# Shaping an antibody against a helix-turn-helix protein

We start with an antibody Fv, a heavy and a light variable domain, sitting against the helices and a connecting loop of a helix-turn-helix domain-containing protein from Endozoicomonas. Every structure and change in binding here is computed, not measured.

The target: MDKPTPGEVIRTYRESRGITLTSMSRVLYCSKSELSLFENNRKPIGKLRRLLWSTIIPEWTPDMLTHEGQKPCNDWQ

The starting design: VH: QITLKESGPTLVKPTQTLTLTCTVSGFSLTSANVHWIRQPPGKALEWLGVITPQGYTTYNAAFMSRLTITKDNSKNQVVLTMNNMDPVDTATYYCARNEDSAEYLDYWGQGTLVTVSS VL: DIQMTQSPSSLSASVGDRVTITCKASQDIEDDVAWYQQKPGKAPKLLIYDASNRFTGVPDRFSGSGYGTDFTFTISSLQPEDIATYFCQQYEQQPKTFGQGTKLEIK

Predicted complex (target, then binder):
């Protein structure tokens, strides 16, 4: 229903190409532990990382460069 | 309790298609990858392929022209189809899983021996 | 494909001995190594993951070490129930590949 989060885009890119966490973490300049957290939306991806990773992951959309692709449900104030 | 169990025919004739089913319990196919691995008698394990939570597949290049892995999340089943079986394909076939966040195979099925002979 | 070369291929030891098995990867796989125990007619059981972490319920006598290409699996004091084939597996990249195994017997 909603657009995928940046983490979900990374996971789809990696899994559809048969790339492991370790191999992808080398490409993305992070640890495999961090990558797992990013892919599962347990850690936000900072703006500089999103910019860098947009040059590596062709499925990255323009709105992912400005946002994490996810908002808290209770952010009504 | 996490379990995986392989089922299907134990005897297949050369050139026939093998279909094996891995039935899982204690976890969701939307949270784990399921792998097929085989072990020819007295030989090393050979990885055949994997299906991911999202349904993507990756196959070992040595087998990919003959392999299909599919799944049905609601039935807790992962299906291996291997075409054009040959006596060299005689092996014990296992399904195994890894959690989505880790790549090691933490739980394996008991295995099923498939013999390919006339 | 990453080749995992395991040695020795067989090993005979006495109860109480320290047993050491090695795997060498054909390229850097960081710590993406698991060690399995396989008893005759049974599925492999995971003992060690990420080169050095014991899986849940695995006795303390089993340990692993290494990083990069050279990995070691150790049983600190061999028990009669440890008769099995042991093998390493890399998961740094696909296809997943396995060592050929070490058959461990009691003298």
């Amino acid at each position: 229903m909603d657009k995928p989060t940046p983490g979900e885009v990374i996971r789809t890119y990696r899994e559809s190409r048969g790339i492991t966490l370790t191999s992808m973490s080398r490409v993305l300049y992070c640890s495999k532990s961090e990558l797992s957290l990013f892919e599962n939306n347990r850690k936000p991806i900072g703006k500089l990382r999103r910019l860098l990773w947009s040059t590596i992951i062709p499925e990255w959309t323009p709105d992912m460069l400005t946002h994490e692709g996810q908002k808290p449900c209770n952010d009504w104030q | 309790q996490i379990t995986l169990k392989e089922s299907g025919p134990t005897l297949v004739k050369p050139t026939q298609t093998l279909t094996l089913t891995c039935t899982v319990s204690g976890f969701s196919l939307t949270s784990a990858n399921v792998h097929w691995i085989r072990q020819p008698p007295g030989k090393a394990l050979e990885w055949l392929g994997v299906i991911t939570p999202q349904g993507y597949t990756t196959y070992n290049a040595a087998f990919m022209s003959r392999l299909t892995i599919t799944k049905d999340n609601s039935k807790n089943q992962v299906v291996l189809t291997m075409n054009n079986m040959d006596p060299v394909d005689t092996a014990t076939y296992y399904c195994a899983r890894n959690e989505d966040s880790a790549e090691y195979l933490d739980y394996w099925g008991q295995g099923t021996l498939v013999t390919v002979s006339s | 494909d990453i080749q995992m070369t395991q040695s020795p291929s067989s090993l005979s030891a006495s109860v109480g001995d320290r047993v050491t098995i090695t795997c060498k990867a054909s390229q850097d796989i960081e710590d993406d190594v698991a060690w399995y125990q396989q008893k005759p007619g049974k599925a492999p059981k995971l003992l060690i993951y990420d080169a050095s972490n014991r899986f849940t319920g695995v006795p303390d006598r089993f340990s692993g070490s290494g990083y990069g290409t050279d990995f070691t699996f150790t049983i600190s004091s061999l028990q009669p129930e440890d008769i099995a084939t042991y093998f390493c597996q890399q998961y740094e990249q696909q296809p997943k590949t396995f060592g050929q195994g070490t058959k461990l017997e009691i003298k």

Numbering runs sequentially along each chain, without an antibody scheme. Residues marked heavy or light are the binder's, and all others are the target's.

Heavy CDR-H2 lies along the target helix bearing Thr12, Glu15 and Ser16, while CDR-H3 offers acidic side chains to Arg11 and Arg14. The light chain covers Thr20, Thr22 and Ser23 and forms salt bridges with Arg26 and Lys32. Each round edits the best design so far, the parent sequence, and is compared with it.

## Round 1

Our first variant has leucine in place of light Gln93, and the predicted verdict is destabilizing for binding. This CDR-L3 glutamine only grazes Thr20 and Ser23, and the variant cannot be placed reliably, so the contacts leave the loss unexplained. We keep glutamine.

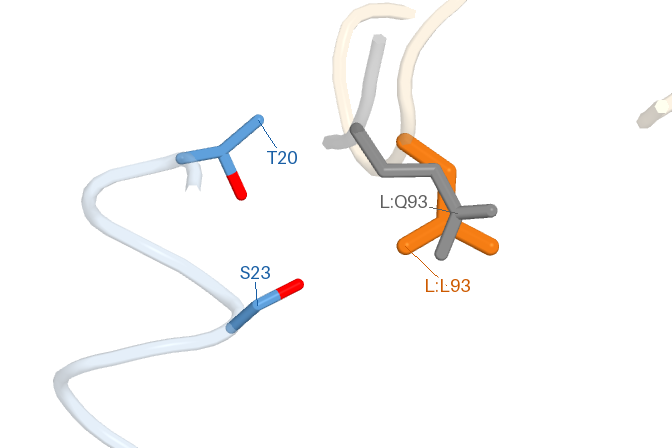
Leucine (orange) in place of light Gln93 (gray), with target Thr20 and Ser23 (blue). Each close-up shows one of several predicted models, with close polar atoms joined by dashes; the description keeps to bonds found in a majority of the models.

## Round 2

The edits are threonine in place of heavy Pro53 and phenylalanine in place of heavy Tyr56, and the predicted hold on the target is tighter. Threonine, like proline, just brushes Glu15. Phenylalanine rests against Thr12, Glu15 and Ser16 as tyrosine does, suggesting that this packing needs no hydroxyl. We cannot divide the credit between these CDR-H2 edits, and both go forward.

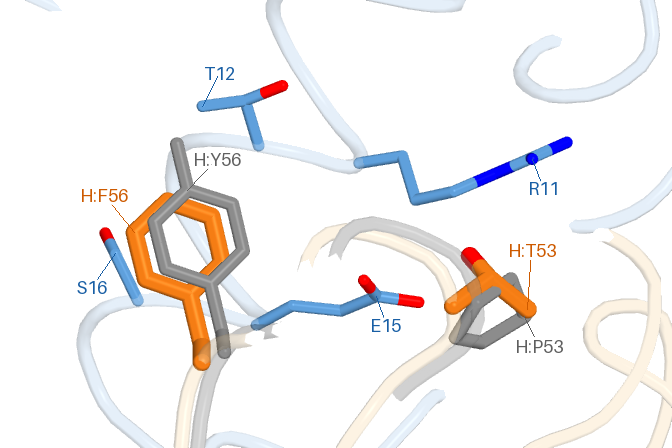
Threonine in place of heavy Pro53 and phenylalanine in place of heavy Tyr56, with target Arg11, Thr12, Glu15 and Ser16.

## Round 3

If we introduce leucine in place of heavy Glu103, we see far looser predicted binding. This CDR-H3 glutamate forms a salt bridge with Arg14, lies against Thr20 and Leu21, and hydrogen-bonds to the Leu21 backbone. The variant has no dependable model, but leucine can supply neither polar interaction, a likely reason for the loss. The parent sequence stands.

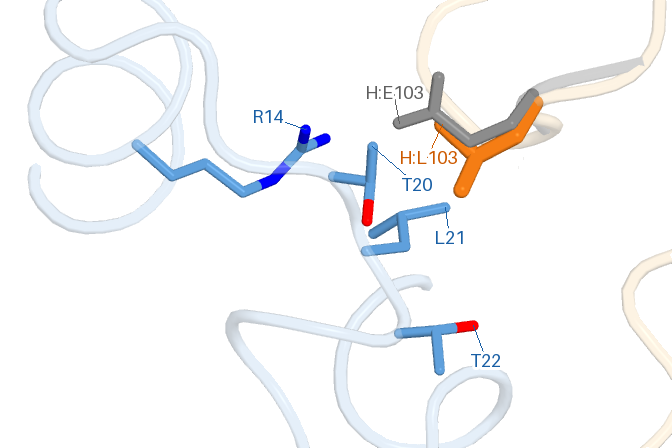
Leucine in place of heavy Glu103, laid onto the earlier pose, with target Arg14, Thr20, Leu21 and Thr22.

## Round 4

This variant has glycine in place of heavy Ser101 and aspartate in place of light Glu92, and the computed verdict is roughly neutral for binding. Heavy position 101 only skims the target either way. In CDR-L3, aspartate keeps the Arg26 salt bridge and the backbone hydrogen bonds to Thr20 and Ser23, but gives up contact with Thr22 and a side-chain bond to Ser23. Those may be dispensable, unless glycine compensates. Neither edit is kept.

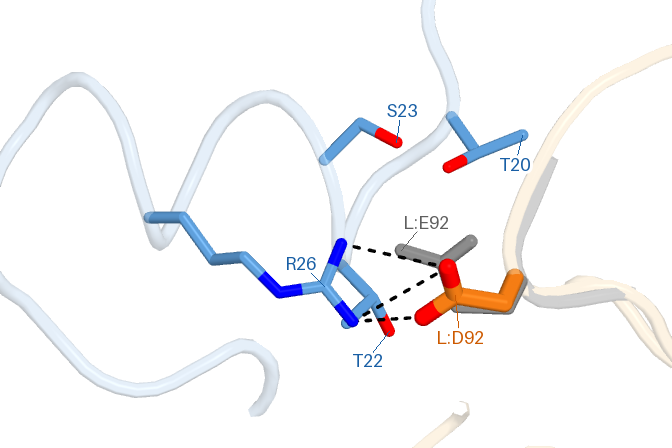
Aspartate in place of light Glu92, with target Thr20, Thr22, Ser23 and Arg26.

## Round 5

With aspartate in place of heavy Glu103, the modelled hold is tighter. The shorter acid gives up the Arg14 salt bridge but hydrogen-bonds to the backbone of Thr22 as well as Leu21. These residues begin a helix, where exposed amide groups plausibly welcome a carboxylate. Elsewhere, heavy Thr53 gains a hydrogen bond to Glu15 and heavy Asp100 settles against Arg11, while light Glu30 leaves Thr22. Aspartate joins the parent sequence.

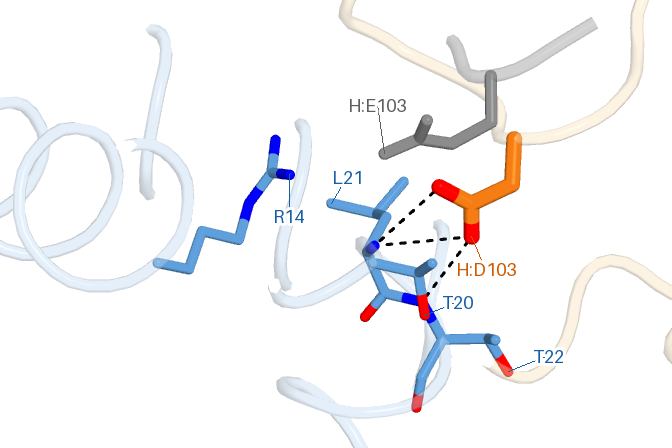
Aspartate in place of heavy Glu103, with target Arg14, Thr20, Leu21 and Thr22.

## Round 6

If we put arginine in place of heavy Phe56 and serine in place of light Tyr91, we can expect much looser binding. The edits remove a ring that lies on Thr12, Glu15 and Ser16 and another that hardly reaches Thr20 and Thr22. No trustworthy arrangement emerges for the variant, and this round cannot tell us which edit is responsible. Both are dropped.

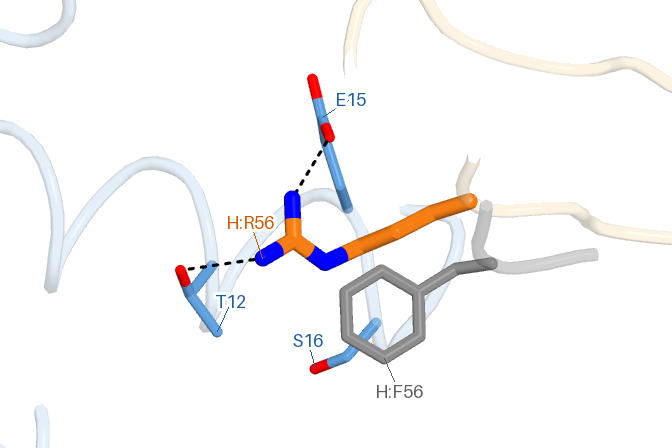
Arginine in place of heavy Phe56, with target Thr12, Glu15 and Ser16.

## Round 7

Here we have leucine in place of heavy Gln54 and tyrosine in place of light Gln94, and the predicted verdict is stabilizing. Heavy Gln54 touches Thr12 and hydrogen-bonds to it and to Glu15. Leucine instead spreads over Arg11, Thr12 and Glu15, with its backbone bonding to Glu15. In CDR-L3, tyrosine extends glutamine's contact with Thr20 to include Gly18.

Heavy Asp100 also gains hydrogen bonds to Ser36 and Asn40, and heavy Asp103 to Thr22. In exchange, heavy Thr58 leaves Gly18, light Asp31 loses its bridge to Lys32, and light Asp32 its hydrogen bond to Thr22. Broader packing may explain the gain, though neither edit is isolated. We carry both forward.

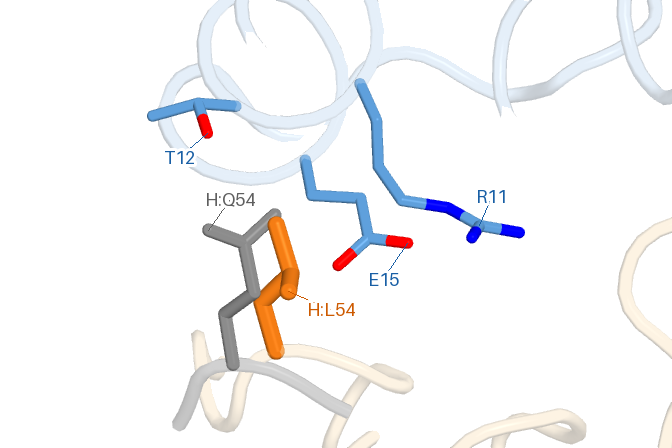
Leucine in place of heavy Gln54, with target Arg11, Thr12 and Glu15.

## Round 8

The edits are tyrosine in place of heavy Phe56 and glutamate in place of heavy Asp103, and the computed hold is looser. Both restore starting residues. The ring keeps the same neighbours, while glutamate touches Thr22 without aspartate's hydrogen bonds to it. Heavy Asp100 loses its bonds to Ser36 and Asn40, and gains elsewhere, including the bridge from light Asp31 to Lys32, apparently do not compensate. This agrees with round 5, although tyrosine may contribute. We keep neither.

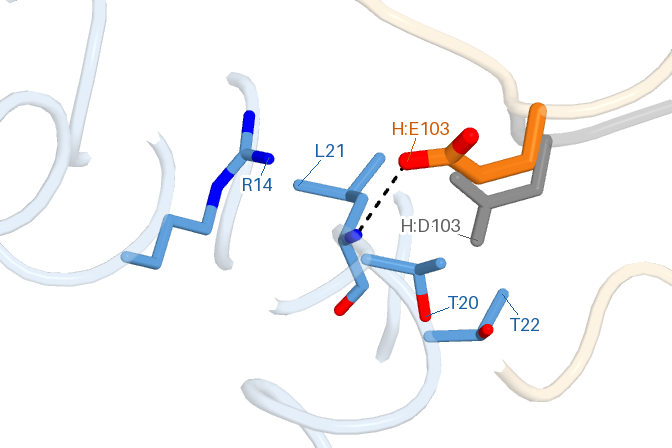
Glutamate in place of heavy Asp103, with target Arg14, Thr20, Leu21 and Thr22.

## Round 9

If we introduce isoleucine in place of heavy Leu54, we see looser predicted binding. Isoleucine still meets Glu15, but loses the backbone bond to it and the packing against Arg11 and Thr12. Heavy Thr53 and heavy Asp100 lose hydrogen bonds too. Since the two side chains are isomers, shape is the likely cause: branching next to the backbone seems to fit this helix less well. Leucine stays.

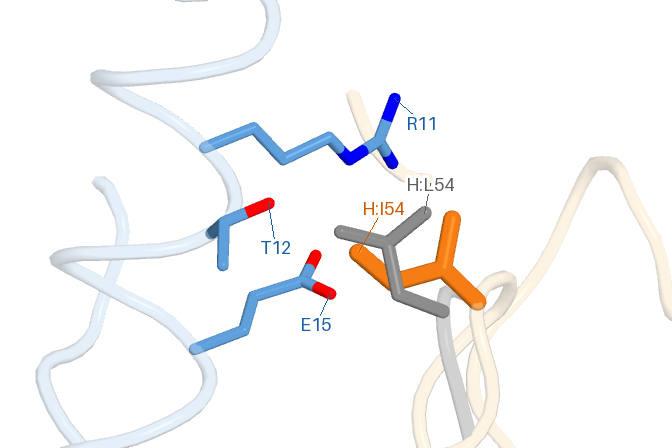
Isoleucine in place of heavy Leu54, with target Arg11, Thr12 and Glu15.

## Round 10

For the variant with asparagine in place of heavy Asp103, the predicted verdict is strongly destabilizing. Aspartate hydrogen-bonds to Leu21 and Thr22, whereas the variant's placement is uncertain. Asparagine is nearly the same size but neutral. Taken with leucine in round 3, this suggests that the start of the helix favors a negative charge. We retain aspartate.

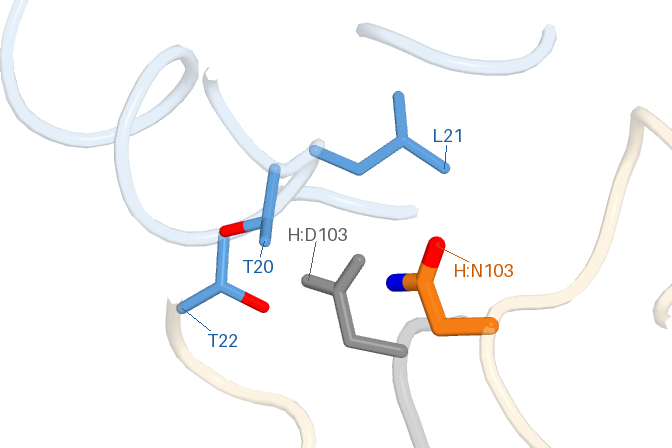
Asparagine in place of heavy Asp103, with target Thr20, Leu21 and Thr22.

## Round 11

With arginine in place of heavy Phe56, now on its own, the expected hold is far looser. We have no reliable view of the new contacts, but a flexible, charged side chain is probably a poor substitute for a flat ring across Thr12, Glu15 and Ser16, even with an acid nearby. This edit could account for round 6 without any harm from light Ser91. Phenylalanine remains.

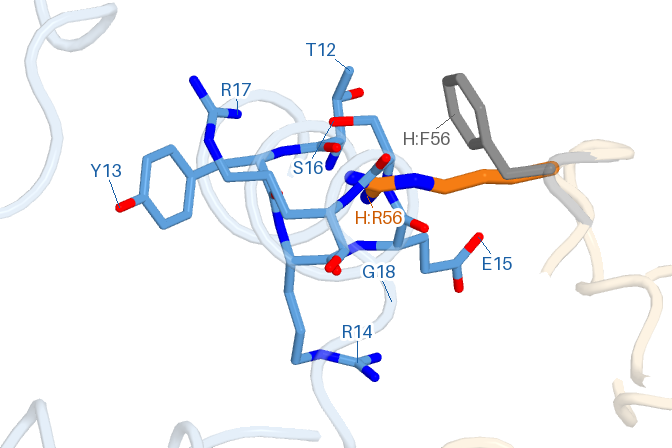
Arginine in place of heavy Phe56, laid onto the earlier pose, with target residues Thr12 through Gly18.

## Round 12

If we put asparagine in place of heavy Phe56 and glutamine in place of light Glu92, the prediction is much looser binding. Asparagine touches and hydrogen-bonds to Glu15 but abandons Thr12 and Ser16, and heavy Thr53 and heavy Leu54 lose their bonds to Glu15. Glutamine keeps its backbone bonds but forfeits the Arg26 salt bridge, although light Asp31 picks one up. Either edit could be costly, and both are set aside.

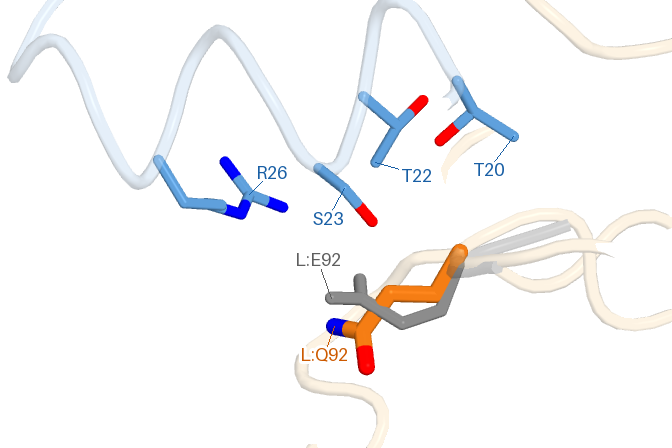
Glutamine in place of light Glu92, with target Thr20, Thr22, Ser23 and Arg26.

## Round 13

This variant has glutamate in place of heavy Asp100 and proline in place of light Tyr94, and the computed verdict is strongly destabilizing. A longer acid may not fit among Arg11, Ser36 and Asn40, while proline removes the aromatic ring over Gly18 and Thr20 and constrains the loop. With paired edits and no dependable structure, these remain guesses. The parent sequence is unchanged.

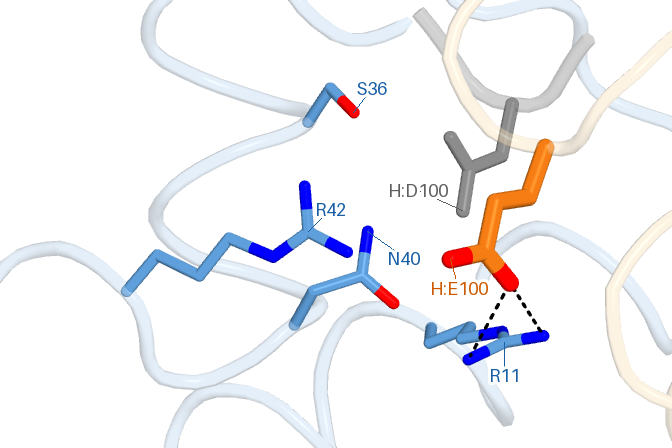
Glutamate in place of heavy Asp100, with target Arg11, Ser36, Asn40 and Arg42.

## Round 14

The edit is valine in place of light Tyr91, and the predicted hold is tighter. Tyrosine only grazes Thr20, Thr22 and Lys32, and valine is similarly marginal at the threonines. Neighbouring light Glu92 gains packing against Arg26, so a smaller residue may let CDR-L3 settle, but the direct contacts explain little. Valine goes forward.

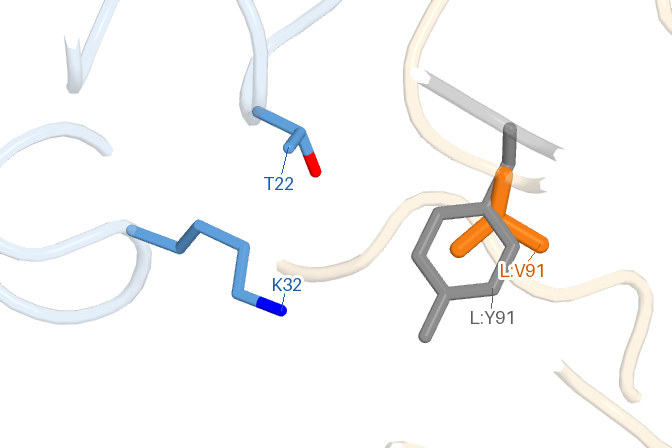
Valine in place of light Tyr91, with target Thr22 and Lys32.

## Round 15

If we introduce glutamine in place of heavy Asp100, we can expect looser binding. Glutamine preserves the hydrogen bond to Asn40, but loses the salt bridge and packing with Arg11 and the backbone bond to Ser36. Both its neutrality and its extra length may count against it. We keep aspartate.

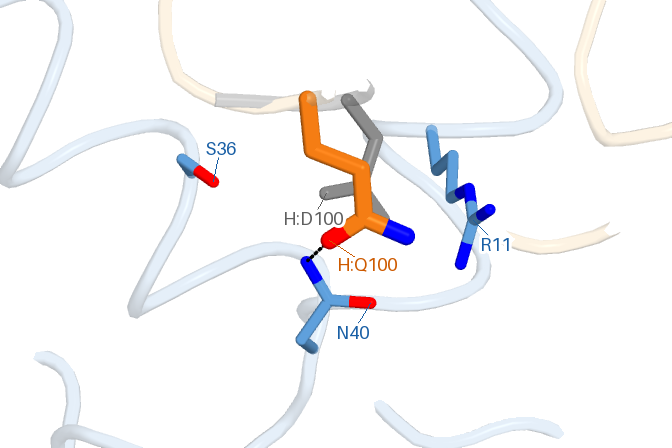
Glutamine in place of heavy Asp100, with target Arg11, Ser36 and Asn40.

## Round 16

For tyrosine in place of heavy Asp100, the predicted verdict is destabilizing. The ring lies against Arg11, Ser36 and Asn40, and new hydrogen bonds reach Arg14 and Glu39. But aspartate's salt bridge and hydrogen bonds are gone, as is the packing of heavy Asp103 on Leu21 and light Glu92 on Arg26. The new contacts apparently cannot replace a well-placed charge, and the edit is dropped.

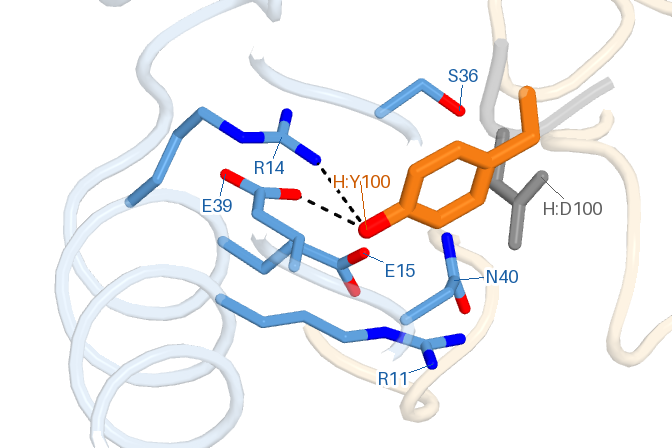
Tyrosine in place of heavy Asp100, with target Arg11, Arg14, Ser36, Glu39 and Asn40.

## What this target wants

The best design comes from round 14 and is predicted to bind far better than the start. It carries heavy Thr53, Leu54, Phe56 and Asp103, with light Val91 and Tyr94.

Its sequence: VH: QITLKESGPTLVKPTQTLTLTCTVSGFSLTSANVHWIRQPPGKALEWLGVITTLGFTTYNAAFMSRLTITKDNSKNQVVLTMNNMDPVDTATYYCARNEDSADYLDYWGQGTLVTVSS VL: DIQMTQSPSSLSASVGDRVTITCKASQDIEDDVAWYQQKPGKAPKLLIYDASNRFTGVPDRFSGSGYGTDFTFTISSLQPEDIATYFCQQVEQYPKTFGQGTKLEIK

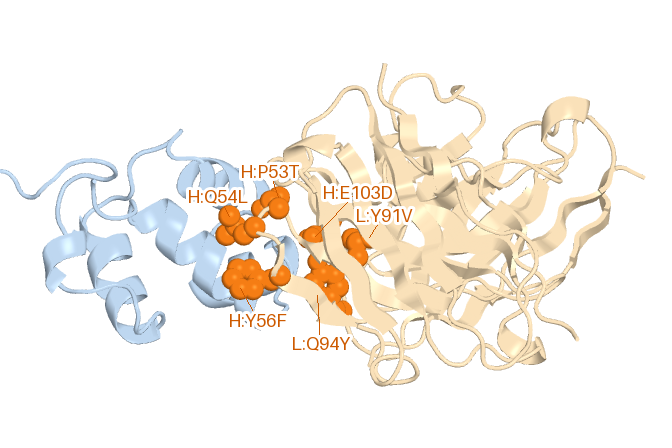
The final complex, with the target pale blue, the binder pale orange and the side chains that differ from the start as orange spheres.

The predictions favor short acids in CDR-H3: aspartate at heavy 100 beside Arg11, Ser36 and Asn40, and aspartate at heavy 103 where Leu21 and Thr22 begin a helix. Along the helix from Arg11 to Ser16, they favor nonpolar packing by leucine at heavy 54 and phenylalanine at heavy 56, with heavy Thr52 and Thr53 supplying hydrogen bonds.

On the light chain, the favored design faces Arg26 and Lys32 with acids at positions 30, 32, 50 and 92, has a compact valine at 91, and covers the target's loop with tyrosine at 94. That tyrosine, like heavy Thr53, is supported only as part of a pair.

The predictions argue against neutral residues at heavy 100 or 103, isoleucine at heavy 54, leucine at light 93, and giving up the aromatic ring at heavy 56.